# Fitting an antibody to a tail assembly chaperone

A valine sits on a helix of the target, a tail assembly chaperone, offering a small nonpolar knob around which an antibody's light chain gathers. Nearby, strands and loops rich in charged residues face the heavy chain. We follow this antibody Fv through a series of mutations, with each step compared against the best design so far, the current lead. None of these binders has been made or tested, so all structures and binding effects are predictions.

Target sequence: MTNKMPWLREEKSDFVTLYGVKIHYKKLSYGEQRKIADKATITDKLGRPVKQDVTLAMTLQVVNSITEWELTDREGKVLPISVDTFDNVLDADFVGEIIEVIHPNIDAGVAEGEKKE

Starting antibody: VH: QVQLPESGPRLVKPSETLSLTCSVSGEYIILGIHLYTWIRQHPGKGLEWIGNIFDPDIIDYSPSLKTRLTISIDTSKNQFYLRLNSATAADTAVYYCARDGSDDDDSDGGGYALDVWGQGTTVTVSS VL: DIVMTQSPLSLPVTPGEPASISCRSSQSLYFILFFTKLDWYLQKPGQSPQLLIYLVSNRASGVPDRFSGSGSGTYFTLKISRVEAEDVGVYYCMQSLYDPDTFGQGTKVEIK

Backbone model:
Amino acid sequence: MTNKMPWLREEKSDFVTLYGVKIHYKKLSYGEQRKIADKATITDKLGRPVKQDVTLAMTLQVVNSITEWELTDREGKVLPISVDTFDNVLDADFVGEIIEVIHPNIDAGVAEGEKKE
Amino acid sequence: QVQLPESGPRLVKPSETLSLTCSVSGEYIILGIHLYTWIRQHPGKGLEWIGNIFDPDIIDYSPSLKTRLTISIDTSKNQFYLRLNSATAADTAVYYCARDGSDDDDSDGGGYALDVWGQGTTVTVSS
Amino acid sequence: DIVMTQSPLSLPVTPGEPASISCRSSQSLYFILFFTKLDWYLQKPGQSPQLLIYLVSNRASGVPDRFSGSGSGTYFTLKISRVEAEDVGVYYCMQSLYDPDTFGQGTKVEIK
Repeated sequence: MTNKMPWLREEKSDFVTLYGVKIHYKKLSYGEQRKIADKATITDKLGRPVKQDVTLAMTLQVVNSITEWELTDREGKVLPISVDTFDNVLDADFVGEIIEVIHPNIDAGVAEGEKKE
Repeated sequence: QVQLPESGPRLVKPSETLSLTCSVSGEYIILGIHLYTWIRQHPGKGLEWIGNIFDPDIIDYSPSLKTRLTISIDTSKNQFYLRLNSATAADTAVYYCARDGSDDDDSDGGGYALDVWGQGTTVTVSS
Repeated sequence: DIVMTQSPLSLPVTPGEPASISCRSSQSLYFILFFTKLDWYLQKPGQSPQLLIYLVSNRASGVPDRFSGSGSGTYFTLKISRVEAEDVGVYYCMQSLYDPDTFGQGTKVEIK
């Protein structure tokens, strides 16, 4: 399918399956990426960036890209899609798997285009 | 001018705690302004980042050292500290303290790189 | 951990001639809306490291304009347009975008 208007953002969703469970996600907009960068930046009293937390930024990118999932707690209740779920509920190795599979596909591929210069 | 002299024992026995102090002179430590950093250099080798502290709630540790490592800061003494428990011969190195950004001018990029370094202190871990 | 690979590891030079040092990262140092945290340090014989270049291409205060940095993504270069005797020492690149911060293995620049 040819995109006749490449300057317009296309809303498109996709999914991955991990351990038989589907996780649906979308690409992030520039505005969403900007808000995430702001949240993952530690600034001093003068507003200068002192530390940019890539791990938090990647977690936020994945969490904000996920639109629905069937991950449940032990009682069968669907877990909230949130940073708290990633930090405090999910197994750390599983969080790593989610990030590894989803992150390349959520328009983090404004991913530096090859610069020929 | 800002200086960051390191101090502590030159010789540490295996299994003991390696403890170092960085004394900040030429400025006062104000929490939330600078990243204060520890770096080491093994004999004949390159530089290795150990960890940094921004304030008591924002501390980063090298993953390889994290289980043995504590970095802390004391503004009343104008010092920050390194403690590395259960020392081994692999911890023999020159230890440096360093600080990001000396200027508050945004155009200089002062919050992004280590522009003040101590002179280094050699620690040997040996029986 | 991000591996920073420098080339060459040893660089004998004649004063007045140019020198070039490369630094390659195992992952791109681009992250959307973040700075490219790639810096260069010089450790002169018997001294502590000193900052030369921060954020790829910015000279630190007091660094002569014969030093320049460039690059993007995974490949970065430090150039010295005319090497002087005082430029001898070991040059390190460093990334601080991804934890842990990592240095290149160093490039020893010495007078031939």

Antibody residues are marked heavy or light, and numbering runs sequentially along each chain rather than following an antibody scheme.

## The rim and the target's charged loop

Step 1 makes light S28A, at a CDR-L1 serine with no steady target contact. The predicted effect is strongly negative. The mutant cannot be placed reliably on the target, and contacts do not explain why. The starting design remains the current lead.

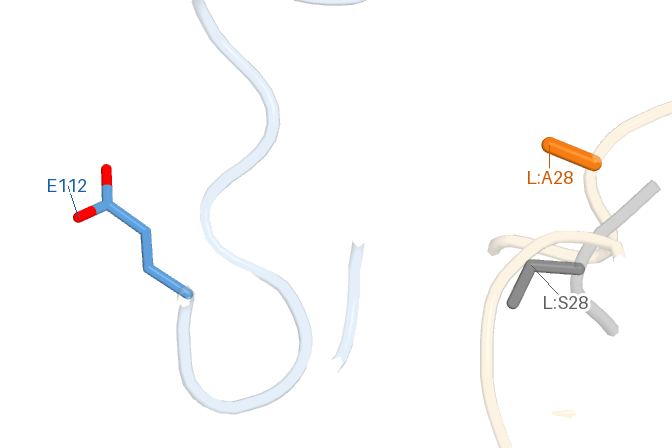
Light S28A is shown with target Glu112, with the old side chain gray, the new one orange and the target blue. Dashes in these pictures mark polar contacts in a single prediction; only those that persist from model to model count as bonds in the text.

Step 2, heavy I33E, replaces a CDR-H1 isoleucine that grazes target Asp44 and Val50. Predicted affinity rises, and the mutation is kept. The glutamate rests against target Lys45, while heavy Asp103 picks up target Leu46. An acid plausibly suits the neighboring lysine, although no salt bridge is modelled.

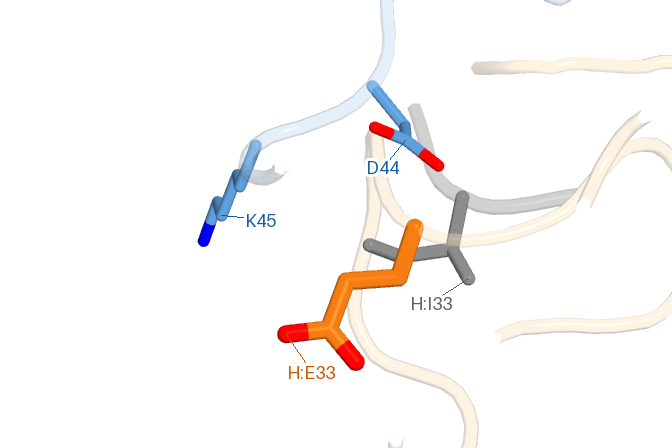
Heavy I33E is shown with target Asp44 and Lys45.

In step 3, heavy S102R lengthens a CDR-H3 serine that only brushes target Arg48. This is predicted to be neutral and is set aside. The arginine reaches target Val50, but heavy Asp103 loses target Leu46, perhaps an even trade.

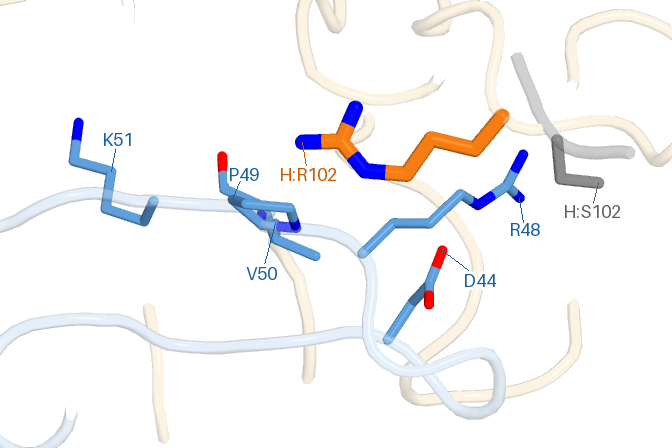
Heavy S102R is shown with target Arg48, Pro49 and Val50.

Step 4 tries light K37R, where the lysine skims target Pro49, Val50 and Gln52. The design ranks about the same, so lysine stays. Arginine adds a faint touch on target Lys51, and heavy Asp103 again loses its contact. The same charge in a loose position probably changes little.

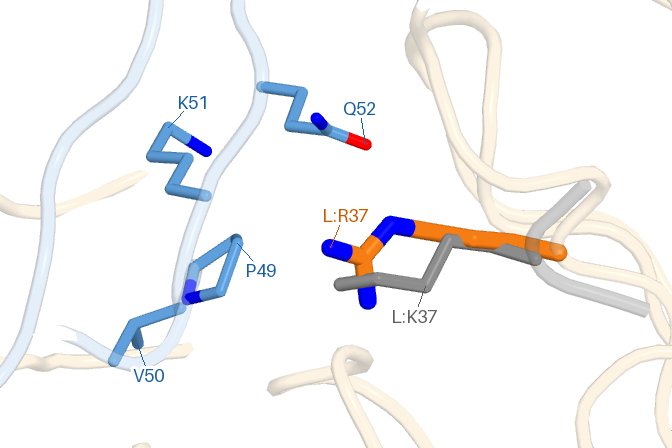
Light K37R is shown with target Pro49, Val50, Lys51 and Gln52.

## The helical face and its neighbors

Step 5 pairs heavy G111P with light L33F. The glycine hardly reaches target Arg48, Pro49 and Val50, while the leucine lies against target Tyr30, Gln33, Arg34 and Ala37. The pair is computed to be favorable and joins the current lead. Proline settles on target Pro49 and phenylalanine keeps the leucine's partners, though heavy Asp103 leaves target Leu46. A stiffer CDR-H3 or broader coverage of the helix could be responsible, but the effects cannot be separated.

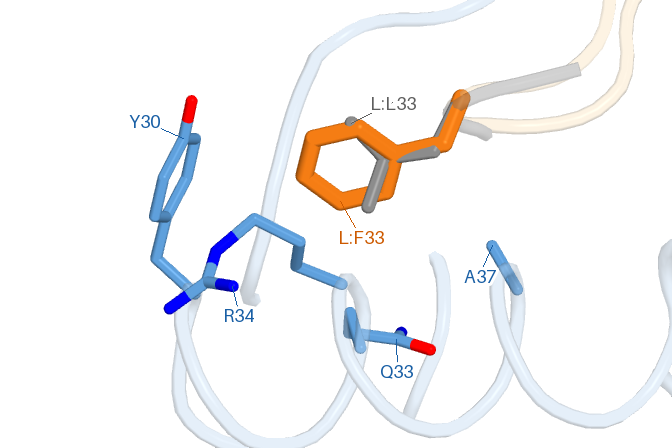
Light L33F is shown with target Tyr30, Gln33, Arg34 and Ala37.

Step 6 combines heavy F54Y and light F34L. Heavy Phe54 covers target Ile42 and Val50, and light Phe34 spans target Ala37, Gln52, Asp53, Val54 and Ala57. Predicted affinity falls sharply, and the pair is dropped. Tyrosine keeps the same partners, whereas leucine retains only Ala37 and Gln52. From this step alone, either the added hydroxyl or the lost packing could be the cause.

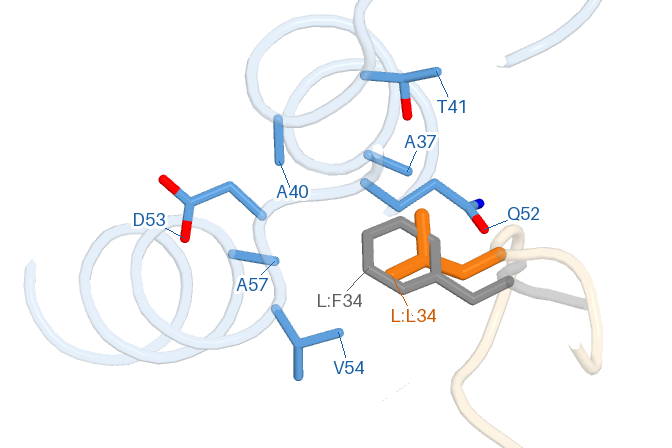
Light F34L is shown with target Ala37, Gln52, Asp53, Val54 and Ala57.

Step 7 makes light F34L alone, removing the same ring from between target Ala37 and the stretch around Val54. The predicted effect is neutral, and the current lead stands. Leucine again holds only Ala37 and Gln52, but heavy Asn52 gains a hydrogen bond to target Lys51 and light Phe35 leans on target Gln52. The previous penalty therefore seems to come from heavy F54Y, alone or in combination.

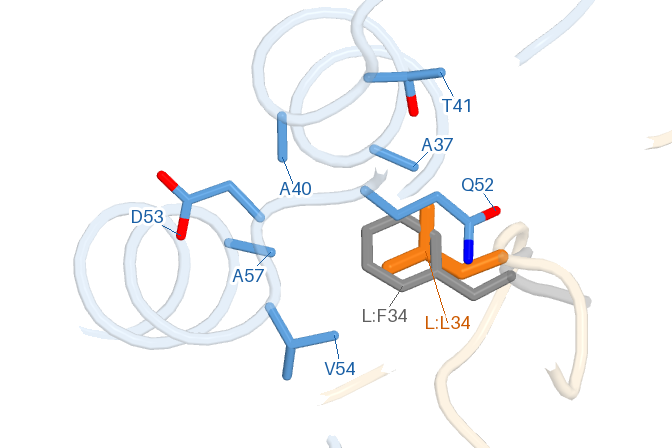
Light F34L is shown amid target Ala37, Ala40, Thr41, Gln52 and Val54.

Step 8, light F34H, swaps that same broadly contacting phenylalanine for histidine. It ranks far worse and is discarded. No dependable binding arrangement emerges. Since leucine is tolerated, this position probably needs nonpolar character more than a ring.

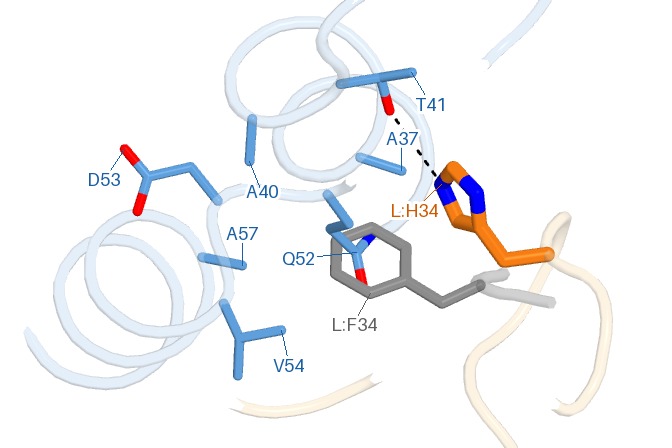
Light F34H is shown with target Ala37, Gln52, Val54 and Ala57.

Step 9 turns to CDR-L3 with light L97I, where leucine sits against target Val54. The mutation is predicted to be deleterious and is not kept. Isoleucine still meets Val54, and heavy Tyr112 gains target Pro49, so the contacts offer no clear explanation. Branching close to the backbone may fit less comfortably.

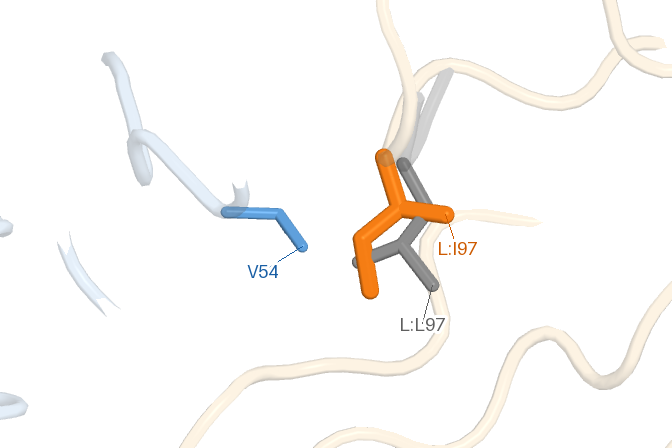
Light L97I is shown with target Val54.

Step 10 joins heavy G32L to light F33T. The glycine lightly touches target Asp44 and Lys45, and the phenylalanine covers target Tyr30, Gln33, Arg34 and Ala37. This is computed to be highly unfavorable, and neither is retained. The complex is too uncertain to read contacts from. Threonine may cover the helix poorly, or CDR-H1 may need glycine's flexibility.

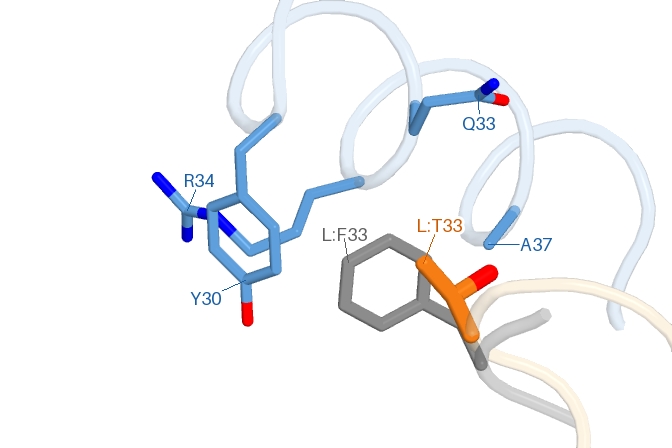
Light F33T is shown with target Tyr30, Gln33, Arg34 and Ala37.

In step 11, light I32F enlarges an isoleucine that contacts target Gln33 and Val110. Predicted affinity falls, so isoleucine stays. The ring adds target Tyr30 and Gly109, but light Phe31 loses target Gln61. The extra bulk may win its contacts by unsettling a neighbor.

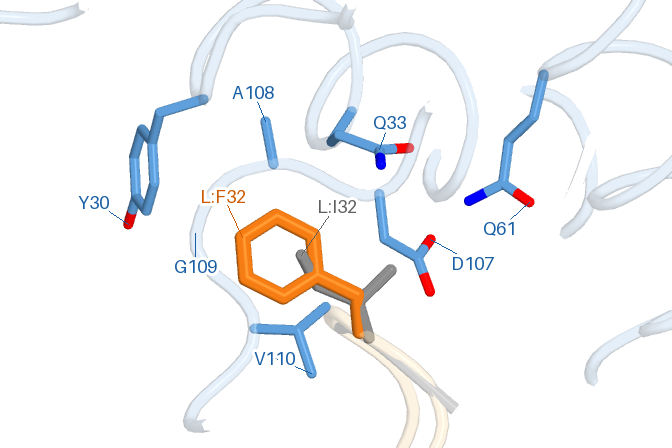
Light I32F is shown with target Tyr30, Gln33, Gln61, Gly109 and Val110.

Step 12 introduces heavy S107Y and light F33Y. The serine grazes target Arg48, while the phenylalanine lies along the target helix from Tyr30 to Ala37. The predicted effect is negative, leaving the current lead unchanged. Both tyrosines keep their predecessors' partners, so contacts alone do not account for it. A poorly accommodated hydroxyl or unproductive bulk in CDR-H3 could contribute.

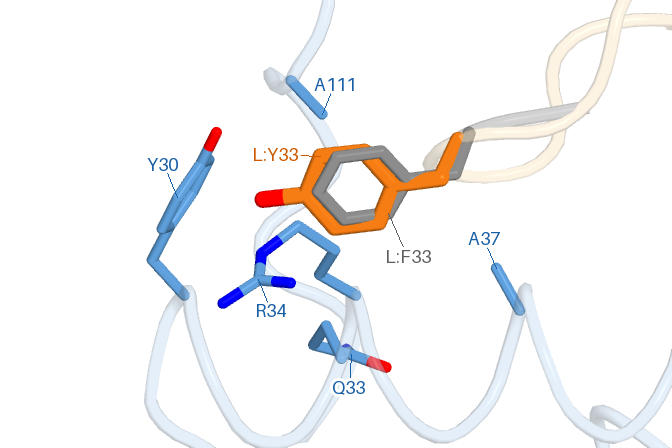
Light F33Y is shown with target Tyr30, Gln33, Arg34 and Ala37.

Step 13 couples light F34L with light L97F. Both outgoing residues touch target Val54, and light Phe34 also meets target Ala37, Gln52, Asp53 and Ala57. The combination is predicted to be beneficial and is carried forward. The antibody shifts, with light Leu34 against target Ala37, Gln52 and Val54, and light Phe97 also on Val54. Light Tyr98 gains target Met58, while light Phe33 releases target Ala37. Because F34L alone is neutral, the gain likely involves L97F, perhaps using room freed by the smaller leucine.

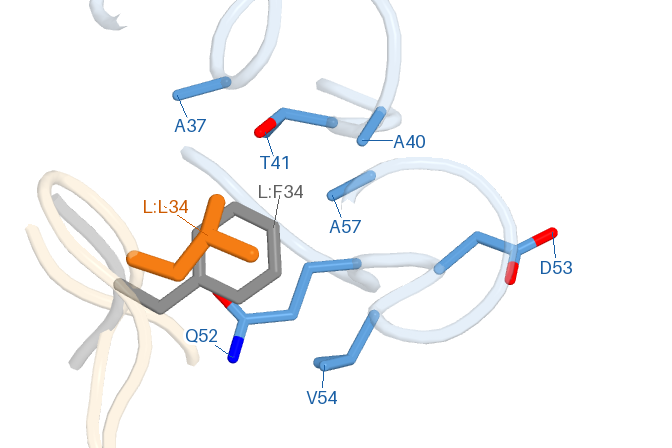
Light F34L is shown beside target Ala37, Gln52, Val54 and Ala57.

## The strands and the loop between them

Step 14, heavy I30E, changes an isoleucine in marginal contact with target Lys45. Predicted affinity holds about level, and the mutation is left out. The glutamate forms a salt bridge with Lys45, but such pairs often gain little over leaving both charges in water.

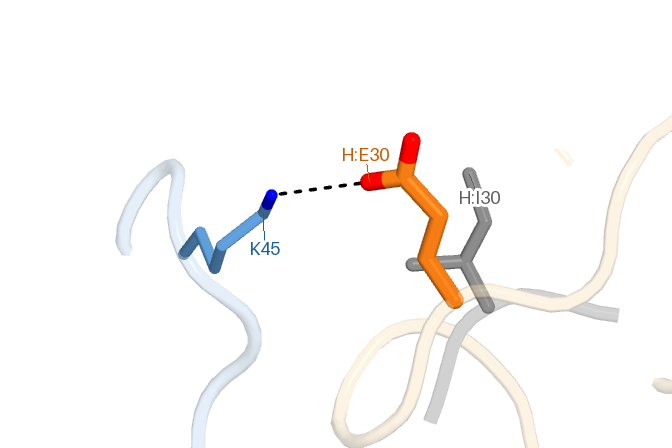
Heavy I30E is shown with target Lys45.

Step 15 makes light F35S. The phenylalanine rests on target Pro49 and Gln52 and has a backbone hydrogen bond to the latter. The design ranks worse and is dropped. Serine preserves that bond but loses the packing, and heavy Ile58 leaves target Ile42. Heavy Tyr112, light Phe31 and light Lys37 gain target Pro49, Ile36 and Gln52, respectively, apparently too little to replace the ring.

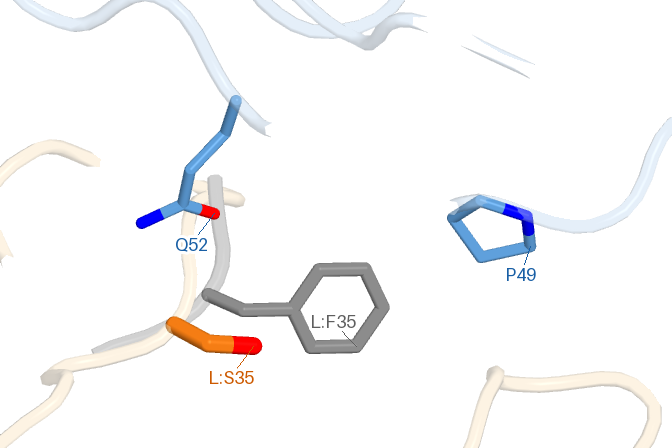
Light F35S is shown with target Pro49 and Gln52.

Step 16 repeats heavy S102R on the current lead, whose serine still just brushes target Arg48. Again it is computed to be neutral and is not adopted. Arginine now donates a hydrogen bond to the backbone of target Pro49, and heavy Pro111 gains target Gln52. Light Phe35 loses Pro49, possibly cancelling the benefit.

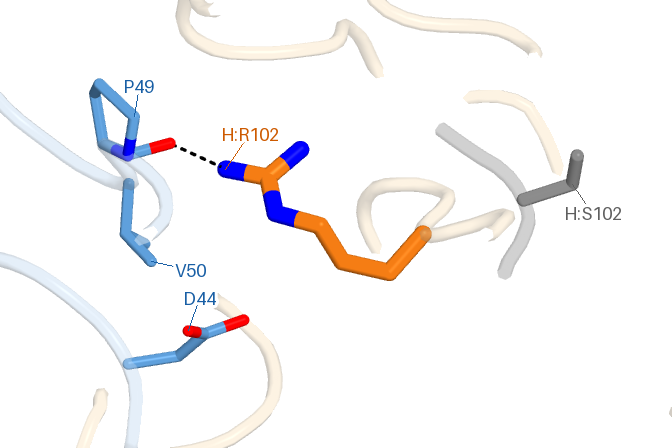
Heavy S102R is shown with target Asp44, Pro49 and Val50.

Step 17 combines heavy F54Y and heavy I58F. Both original residues press on target Ile42, and heavy Phe54 also covers target Val50. The predicted effect is negative, and neither is kept. The antibody repositions, with tyrosine retaining only Val50, the new phenylalanine meeting target Ile42 and Lys51, and heavy Leu35 losing Val50. Added bulk or polarity may disturb this nonpolar cluster.

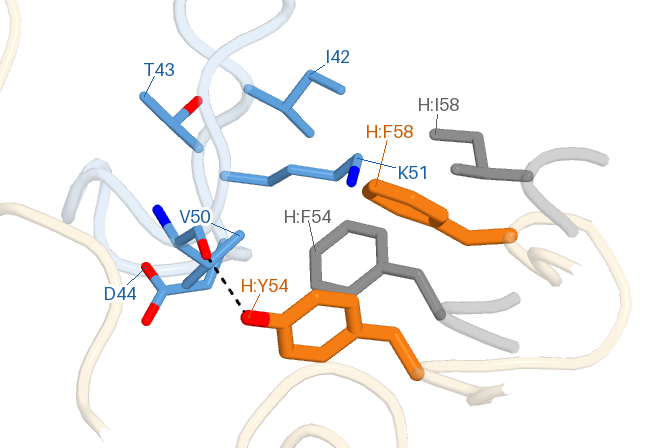
Heavy F54Y and I58F are shown with target Ile42, Val50 and Lys51.

## The whole interface

The best design comes from step 13 and carries heavy I33E and G111P with light L33F, F34L and L97F. It ranks far better than the start, and its predicted interface is moderately confident.

Final antibody: VH: QVQLPESGPRLVKPSETLSLTCSVSGEYIILGEHLYTWIRQHPGKGLEWIGNIFDPDIIDYSPSLKTRLTISIDTSKNQFYLRLNSATAADTAVYYCARDGSDDDDSDGGPYALDVWGQGTTVTVSS VL: DIVMTQSPLSLPVTPGEPASISCRSSQSLYFIFLFTKLDWYLQKPGQSPQLLIYLVSNRASGVPDRFSGSGSGTYFTLKISRVEAEDVGVYYCMQSFYDPDTFGQGTKVEIK

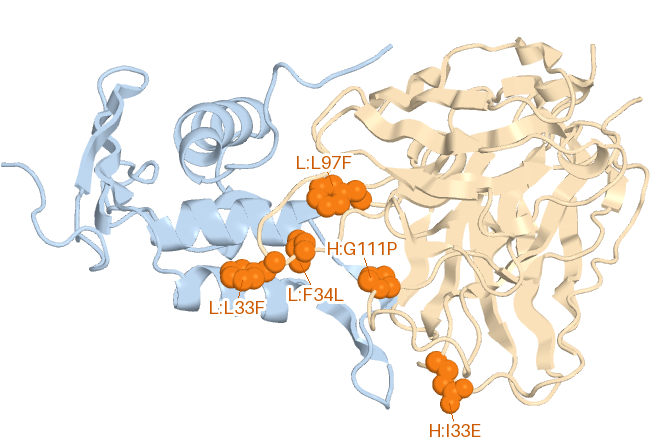
The final complex is shown with the target pale blue, the antibody pale orange and side chains that differ from the start as orange spheres.

The predictions favor nonpolar cover for the target's helices. Light Phe31, Leu34, Phe97 and Tyr98 surround target Val54, while light Ile32 and Phe33 meet the helix bearing target Gln33. Light Phe35 supplies a ring against target Pro49 and Gln52, beside heavy Pro111 on Pro49.

On the strands, the models favor nonpolar heavy Leu35, Phe54 and Ile58 over the target's Ile42 and Val50 patch, with acidic heavy Asp60 and light Asp99 pairing with target Lys51. Glutamate is favored at heavy position 33, although it is not among the final complex's main contacts.

The predictions argue against histidine at light 34, serine at light 35, isoleucine at light 97, phenylalanine at light 32 and alanine at light 28. Tyrosine at heavy 54 and hydroxyl-bearing residues at light 33 are also suspect, though seen only in paired mutations. Overall, this target appears to reward well-fitted nonpolar side chains more than extra salt bridges or hydrogen bonds at the rim.